Mutating a minibinder against a bacterial flavodoxin family protein

The target was a bacterial flavodoxin family protein: MTERKFLTVFFSWGGNTRKAAGLIAETTGGDMFELRPEKAYSKIYPICAAQAKKERDKDARPPFSGGIADISQYTDIVLGYPAWWYTCPMIVLRFLEQYDLTGKNVYLFNTHGGSGAVGTDDIKKLCRGNVHKSIDGNHLTETYVREWLEL

The starting minibinder was: MSKKKIEAFIELLEDLIDELDEDELINLIKKAVKNKNALKEMKEAFKEMIKKGLIDDPDDDALEEFFDELK

The two are predicted to dock like this:
Amino acid sequence: MTERKFLTVFFSWGGNTRKAAGLIAETTGGDMFELRPEKAYSKIYPICAAQAKKERDKDARPPFSGGIADISQYTDIVLGYPAWWYTCPMIVLRFLEQYDLTGKNVYLFNTHGGSGAVGTDDIKKLCRGNVHKSIDGNHLTETYVREWLEL
Amino acid sequence: MSKKKIEAFIELLEDLIDELDEDELINLIKKAVKNKNALKEMKEAFKEMIKKGLIDDPDDDALEEFFDELK
């Protein structure tokens, strides 16, 4: 039996997703990779909302900095994001196009202001891994993360 | 301000983000918010839109800081 090895991949604009990703990475003992857009989103809320909408309307794939040197070492990917325009941010879809996750378990979580879980359908269209349904990322505890990820 | 008005306002900004710098965009937002009642209505409309999946709240203070700057 191969030991499980986790990578938590996430995008965070305001920090809520980053905080949740940190708890998950600590709980799994895994690595973290933050999707940092090459062109930063505005810190001004309605301007960021417009940038995000334009990306979604254009089906954009904004690039991120850096990369994952050896994604093949990970058996499990946790993919985290905020809810943006009723789905995931387009930078998350860029990650899914850039890395082949075939053979991996892919667990999703999203932070939100009240929408609940979103983005699973858009991610499943691009992800070649075994995608699990997105969970609510707003109130994670170590106990819930262990149950969710079957640790 | 209604959900429909907020979406239309964001669509206007979407059309202009490649043409105007951030200061120009902020000035347009300020012109759209004519008084404290309009500001309060816009703030409440954004909070409702966030609940429906518009844009997750930024860091803890960013939305409030944005509206404070419009005063």
């Amino acid at each position: 039996m191969t030991e499980r090895k986790f990578l938590t991949v996430f995008f965070s604009w305001g920090g809520n997703t980053r905080k949740a990703a940190g708890l998950i990475a600590e709980t799994t003992g895994g690595d973290m990779f933050e999707l940092r857009p090459e062109k930063a989103y505005s810190k001004i809320y309605p301007i960021c909302a417009a940038q995000a909408k334009k990306e979604r309307d254009k089906d954009a794939r904004p690039p991120f900095s850096g990369g994952i040197a050896d994604i093949s070492q990970y058996t499990d990917i946790v993919l985290g994001y905020p809810a943006w325009w009723y789905t995931c941010p387009m930078i998350v879809l860029r990650f899914l196009e850039q890395y082949d996750l075939t053979g991996k378990n892919v667990y999703l979580f999203n932070t939100h202001g009240g929408s609940g879980a979103v983005g699973t359908d858009d991610i499943k269209k691009l992800c070649r891994g075994n995608v699990h349904k997105s969970i609510d990322g707003n109130h994670l505890t170590e106990t819930y993360v262990r149950e969710w990820l079957e640790l | 301000m209604s959900k429909k008005k907020i979406e239309a306002f964001i669509e206007l900004l979407e059309d202009l983000i490649d043409e105007l710098d951030e200061d120009e965009l902020i000035n347009l937002i300020k012109k759209a918010v004519k008084n404290k009642n309009a500001l309060k209505e816009m703030k409440e409309a954004f909070k409702e839109m966030i609940k429906k999946g518009l844009i997750d709240d930024p860091d803890d203070d960013a939305l409030e800081e944005f509206f404070d700057e419009l005063k």

All structures and outcomes here were computed predictions, not laboratory measurements.

Trial 1. Phe66→Gly was predicted to strengthen binding over the starting design, and became the incumbent. In the binder's fourth helix, Phe66 had rested against target Ile44 and Pro46. Glycine instead formed a backbone hydrogen bond with target Tyr45, while binder Phe67 settled onto target Tyr45 and Pro46, and binder Glu69 onto target Ile44. Removing the ring probably let the helix move closer.

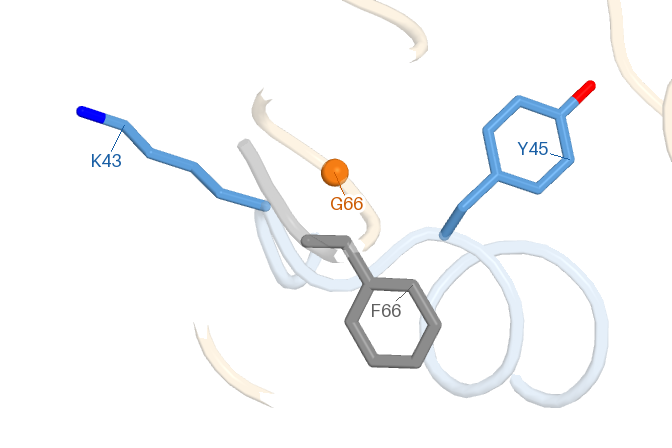
Phe66→Gly, with the old binder laid onto the new pose: old side chain gray, new residue orange, and target Lys43 and Tyr45 blue. The close-ups each come from a single predicted structure, whose polar contacts are dashed; a bond that most other predictions lack is treated as absent in the text.

Trial 2. With Ile10→Glu and Phe67→Met, the modelled interface deteriorated sharply, and the incumbent stayed. Ile10, in the binder's first helix, had touched target Ala49, Ala50, Lys53 and Trp85; glutamate instead met target Pro46 and hydrogen-bonded to the backbone of Ala50. Binder Met67 only grazed target Pro46 and lost Tyr45. A charge in a largely nonpolar patch, the missing aromatic ring, or both could have been responsible.

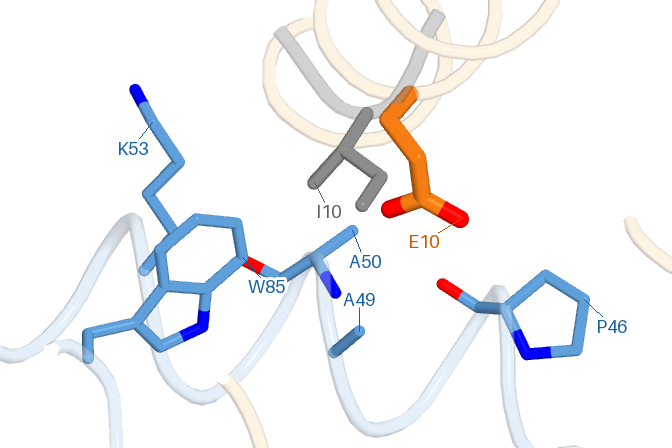
Ile10→Glu beside target Pro46, Ala49, Ala50, Lys53 and Trp85.

Trial 3. Ile55→Val left predicted binding essentially unchanged and was not kept. In the loop between the binder's third and fourth helices, valine preserved the backbone hydrogen bond to target Tyr45 and the packing against Tyr45, Ala49, Trp84 and Trp85. It lost target Trp13, a contact that apparently mattered little here.

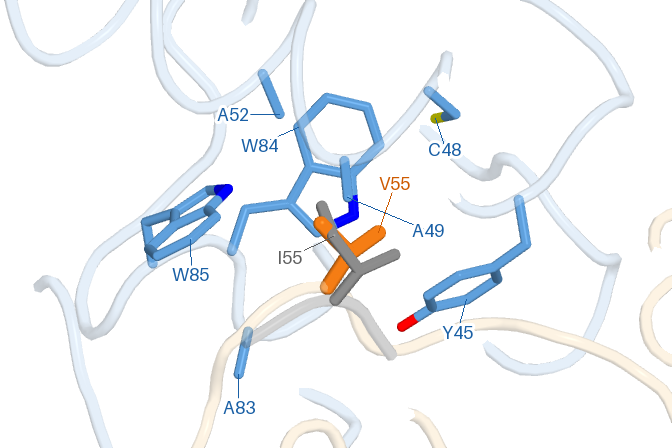
Ile55→Val among target Tyr45, Ala49, Trp84 and Trp85.

Trial 4. Ile50→Gln and Pro58→Tyr made little difference to the modelled interface, so the incumbent stood. In the binder's third helix, glutamine only brushed target Tyr45, where isoleucine had packed. In the loop, Tyr58 kept proline's contacts with target Trp13 and Tyr45 and added Gly14, while binder Asp57 reached target Asn16. A loss and a gain may have cancelled, or both may have been negligible.

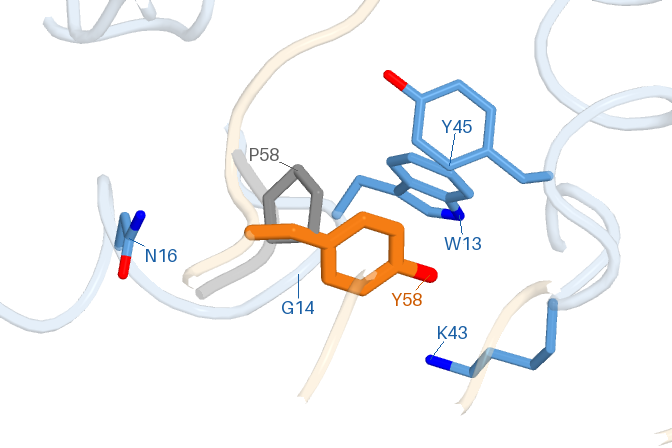
Pro58→Tyr near target Trp13, Gly14, Asn16 and Tyr45.

Trial 5. Asp56→Ala was predicted to stabilize the complex and was carried forward. This loop aspartate had hydrogen-bonded with target Ala83, Trp84, His112 and Gly113. Alanine sat instead against target Ala49, Trp84 and Trp85, its backbone bonded to Tyr45, much where binder Ile55 had been. The loop seems to have shifted, placing a small nonpolar side chain in an aromatic pocket ill suited to a carboxylate.

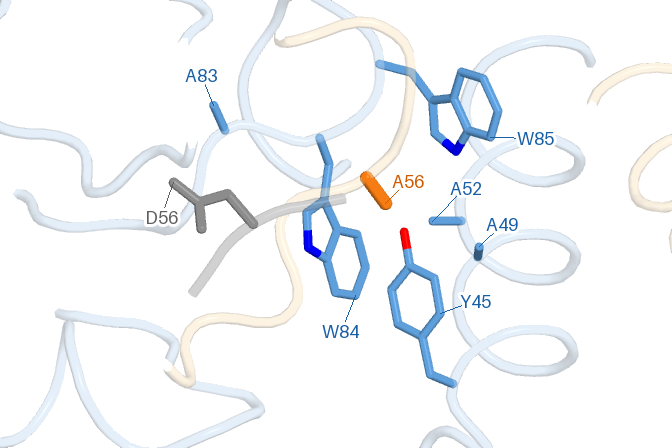
Asp56→Ala among target Tyr45, Ala49, Trp84 and Trp85, with the old binder laid onto the new pose.

Trial 6. Ile55→Pro and Pro58→Tyr greatly improved the modelled interface, and both joined the incumbent. Binder Ile55 had been touching only target Tyr45 and Trp85; proline added Ala49, Trp84 and a backbone hydrogen bond to Tyr45. Binder Tyr58 lay against target Gly14 and Tyr45, giving up the Trp13 contact and a backbone bond to Gly14. Binder Ala56 and Asp57 gained backbone hydrogen bonds to target Trp84 and Gly15, respectively. Moving the rigid proline may have reshaped the loop favorably, though neither mutation could take sole credit.

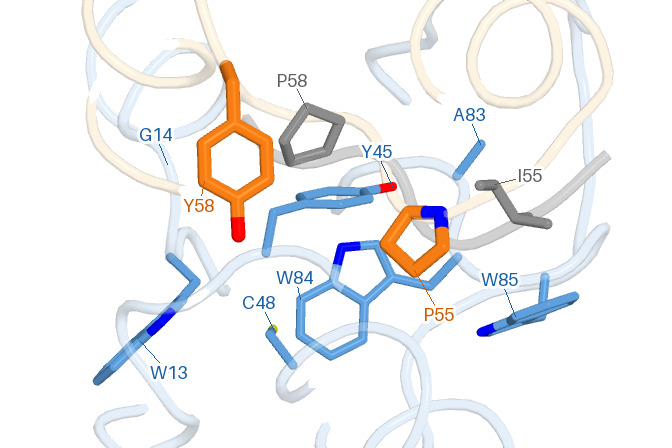
Ile55→Pro and Pro58→Tyr near target Trp13, Gly14, Tyr45, Trp84 and Trp85, with the old binder laid onto the new pose.

Trial 7. Glu14→Met with Leu54→Phe was predicted to weaken binding substantially, and the pair was dropped. Glu14, in the binder's first helix, had formed a salt bridge with target Lys53, albeit near the like charge of target Asp57. Methionine packed against target Ala50, Lys53 and Lys54 but could not pair charges. Binder Phe54 touched target Trp85 as leucine had, while binder Tyr58 lost target Gly14. Either the lost bridge or a disturbed loop might explain the result.

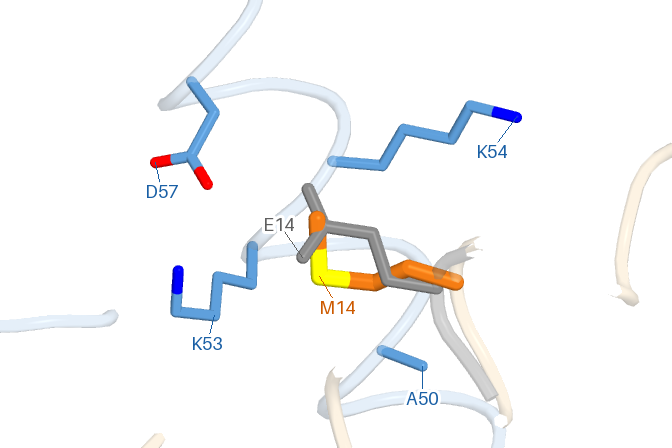
Glu14→Met beside target Ala50, Lys53, Lys54 and Asp57.

Trial 8. Pro55→Val and Tyr58→Val were predicted to destabilize the complex severely, leaving the incumbent in place. Binder Val55 kept proline's contacts and added target Trp13, but Val58 exchanged target Gly14 and Tyr45 for Trp13 alone. Between them, binder Asp57 traded backbone hydrogen bonds with target Gly15 and Asn16 for one with Gly14. The pocket remained filled, so the cost plausibly lay in how the rest of the loop sat.

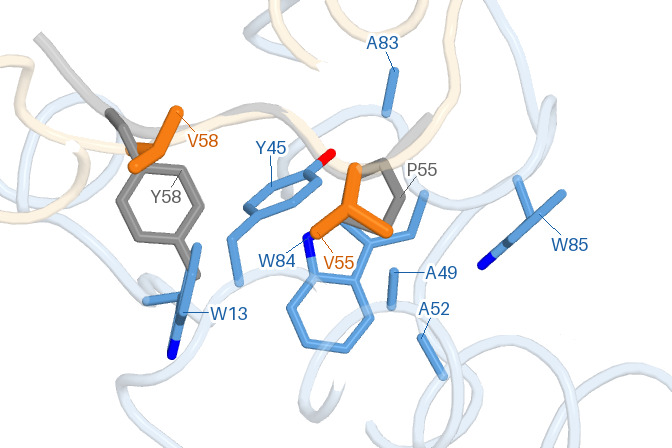
Pro55→Val and Tyr58→Val with target Trp13, Tyr45, Ala49, Trp84 and Trp85.

Trial 9. Under Glu14→Asn the modelled interface deteriorated, and the mutation was discarded. Asparagine touched target Ala50 and Lys54 but lost both the salt bridge and the packing with Lys53. Binder Glu11 also came near the like-charged target Asp57. A short polar side chain may have offered too little nonpolar contact to make up for the missing charge pair.

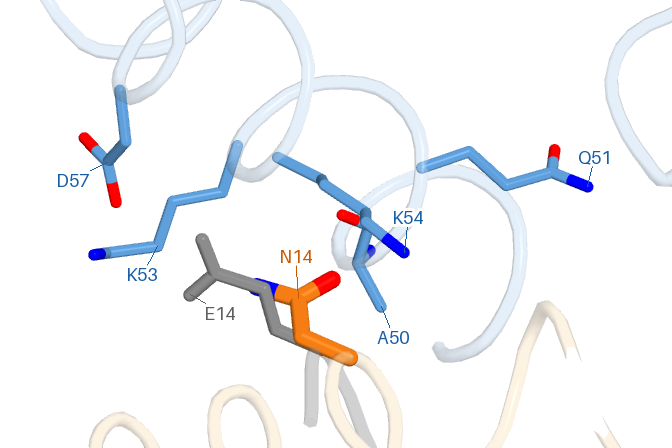
Glu14→Asn near target Ala50, Lys53, Lys54 and Asp57.

Trial 10. Tyr58→His was predicted to weaken binding, so tyrosine stayed. Histidine kept target Gly14 but swapped Tyr45 for Trp13, and a new hydrogen bond from binder Asp57 to target Thr111 did not compensate. Tyrosine's larger ring probably spanned the gap between target Gly14 and Tyr45 better.

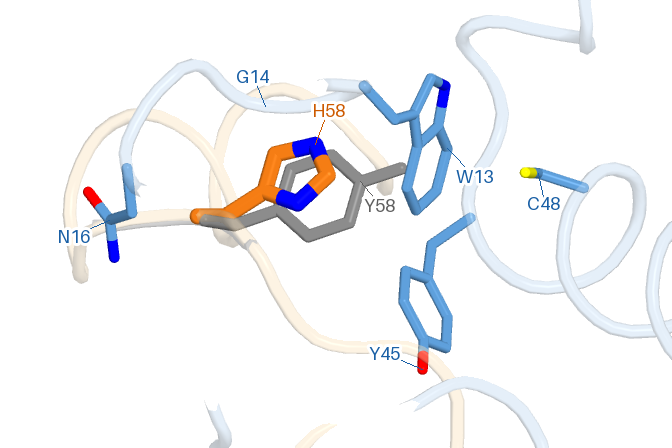
Tyr58→His beside target Trp13, Gly14, Asn16 and Tyr45.

Trial 11. Combining Ile17→Val with Pro55→Leu made the modelled interface deteriorate markedly; neither was retained. In the binder's first helix, Val17 still touched target Ala50 and Gln51. Binder Leu55 gained target Trp13 and Cys48 but lost Trp85. Binder Asp57 lost its backbone bonds to target Gly15 and Asn16, and binder Tyr58 left target Gly14. As in trial 8, replacing proline coincided with a rearranged loop, although a cost from Val17 could not be excluded.

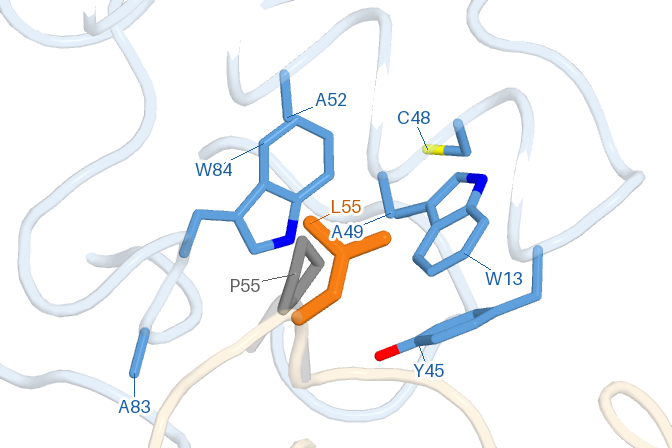
Pro55→Leu among target Trp13, Tyr45, Cys48, Ala49 and Trp84.

Trial 12. Ile10→Trp was predicted to destabilize the complex greatly and was set aside. Tryptophan retained target Pro46, Ala49, Lys53 and Trp85, but both it and binder Ile17 lost target Ala50. Farther away, binder Lys51 lost target Gly113, and binder Asp57 lost its backbone bond to target Gly15. The bulky ring likely nudged the first helix aside, with effects reaching the loop.

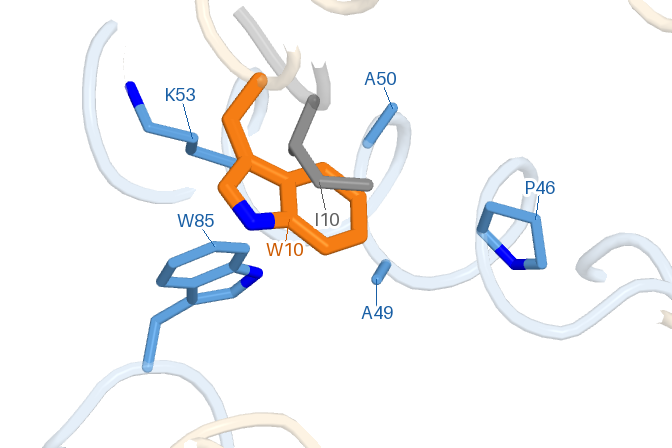
Ile10→Trp beside target Pro46, Ala49, Ala50, Lys53 and Trp85.

Trial 13. With Ile6→Leu and Ile10→Val the modelled interface improved, giving a new incumbent. Binder position 6, also in the first helix, had no consistent target contact before or after. Val10 kept only target Ala50 and Trp85, yet binder Leu54 gained target Tyr86, and binder Asp59 formed a salt bridge with target Lys19. A smaller side chain at position 10 may have let the binder seat better, but Leu6 could have contributed indirectly.

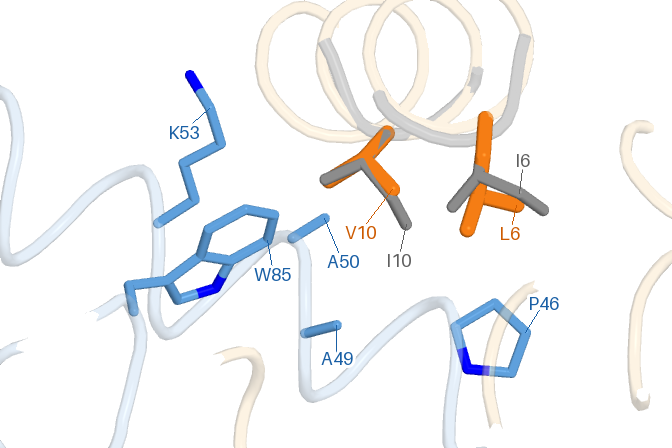
Ile10→Val and Ile6→Leu with target Pro46, Ala49, Ala50, Lys53 and Trp85.

Trial 14. Asp18→Ile was predicted to weaken binding, and the incumbent held. This first-helix aspartate had formed a salt bridge with target Lys54, whereas isoleucine merely leaned on the lysine. Binder Leu54 and Asp59 also lost their new contacts with target Tyr86 and Lys19. Charge pairing appeared to be worth more here than hydrophobic contact.

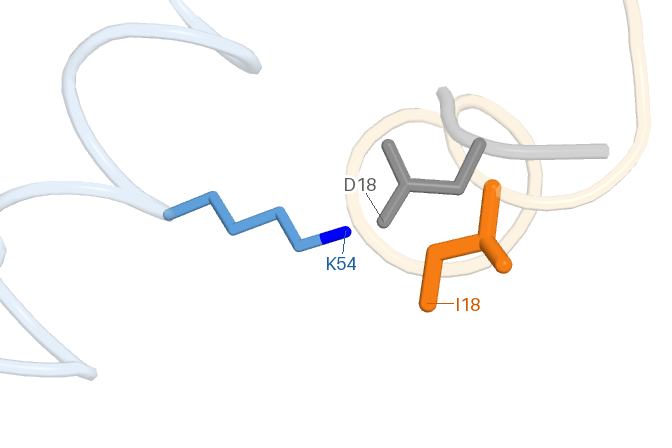
Asp18→Ile next to target Lys54.

Trial 15. Gly66→Pro and Glu69→Val were together predicted to destabilize the complex and were not adopted. In the binder's fourth helix, Pro66 kept the backbone bond to target Tyr45 and added packing against it, while Val69 still touched target Ile44. However, binder Tyr58 moved from target Tyr45 to Trp13, and binder Asp57 lost a hydrogen bond to the backbone of target Asn16. Proline may have crowded Tyr45 or strained the helix, though its effect was not separated from valine's.

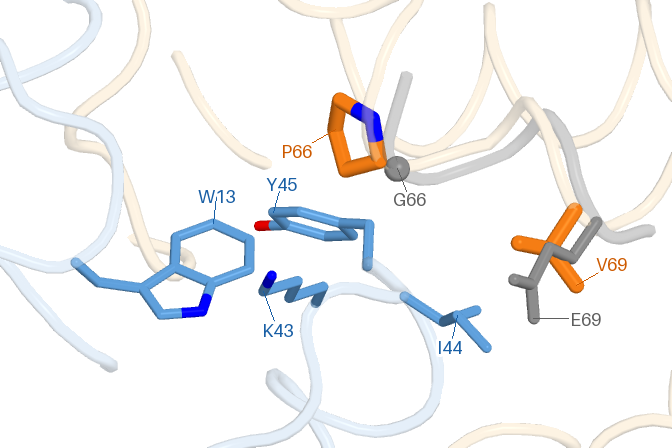
Gly66→Pro and Glu69→Val near target Trp13, Lys43, Ile44 and Tyr45.

Trial 16. Glu14→Val and Asn27→Asp left predicted binding about level, and the incumbent remained. Binder Val14 lost the salt bridge but packed against target Ala50, Lys53 and Lys54; position 27, in the second helix, made no lasting target contact either way. Binder Asp59 also lost its bridge to target Lys19. Compact nonpolar packing may have substituted for charge, or Asp27 may have offset a loss; the contacts did not settle which.

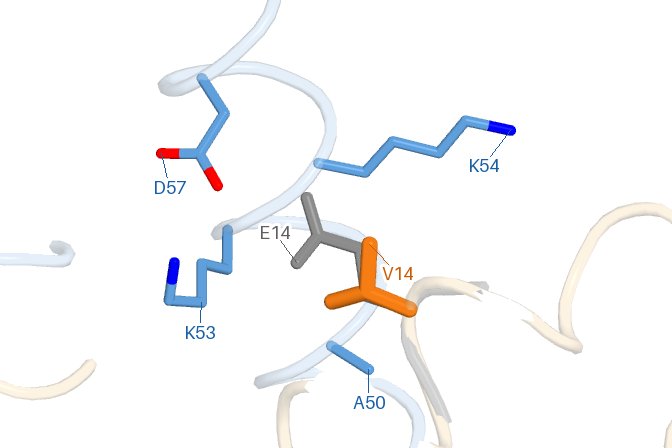
Glu14→Val beside target Ala50, Lys53, Lys54 and Asp57.

The best design overall came from trial 13 and carried Ile6→Leu, Ile10→Val, Ile55→Pro, Asp56→Ala, Pro58→Tyr and Phe66→Gly. Its interface was modelled with confidence and was greatly improved over the start.

Its sequence was: MSKKKLEAFVELLEDLIDELDEDELINLIKKAVKNKNALKEMKEAFKEMIKKGLPADYDDDALEEGFDELK

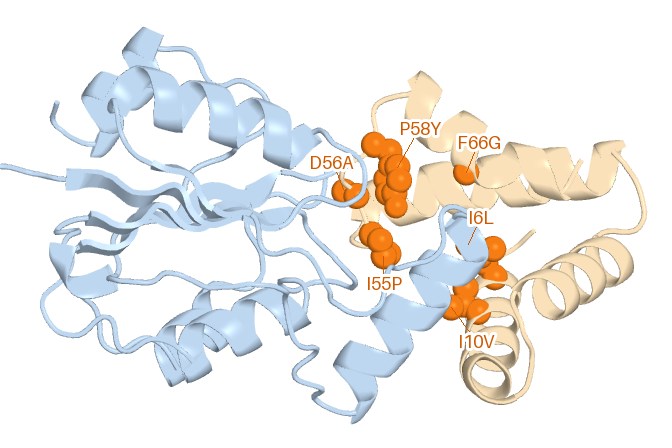
The whole final complex, with the target pale blue, the binder pale orange and side chains that differ from the start as orange spheres.

Against this target, the predictions favored a closely fitted binder loop: Pro55 in the pocket formed by target Tyr45, Ala49, Trp84 and Trp85, a small uncharged Ala56, and Tyr58 spanning target Gly14 and Tyr45. Binder Asp57, never itself mutated, hydrogen-bonded along the target stretch from Ser12 to Thr17, and several poorer designs disturbed those bonds.

On the binder's helices, the predictions favored a compact hydrophobic residue at position 10, an acidic one at 18 facing target Lys54, and glycine at 66, with Phe67 against target Tyr45 and Pro46. Binder position 14 suited glutamate paired with target Lys53, although valine was tolerated alongside Asp27.

The predictions disfavored tryptophan at binder position 10, asparagine at 14, isoleucine at 18 and histidine at 58. Glutamate at 10, methionine at 14, proline at 66 and replacements for Pro55 also fared poorly, but each was tried only with a second mutation.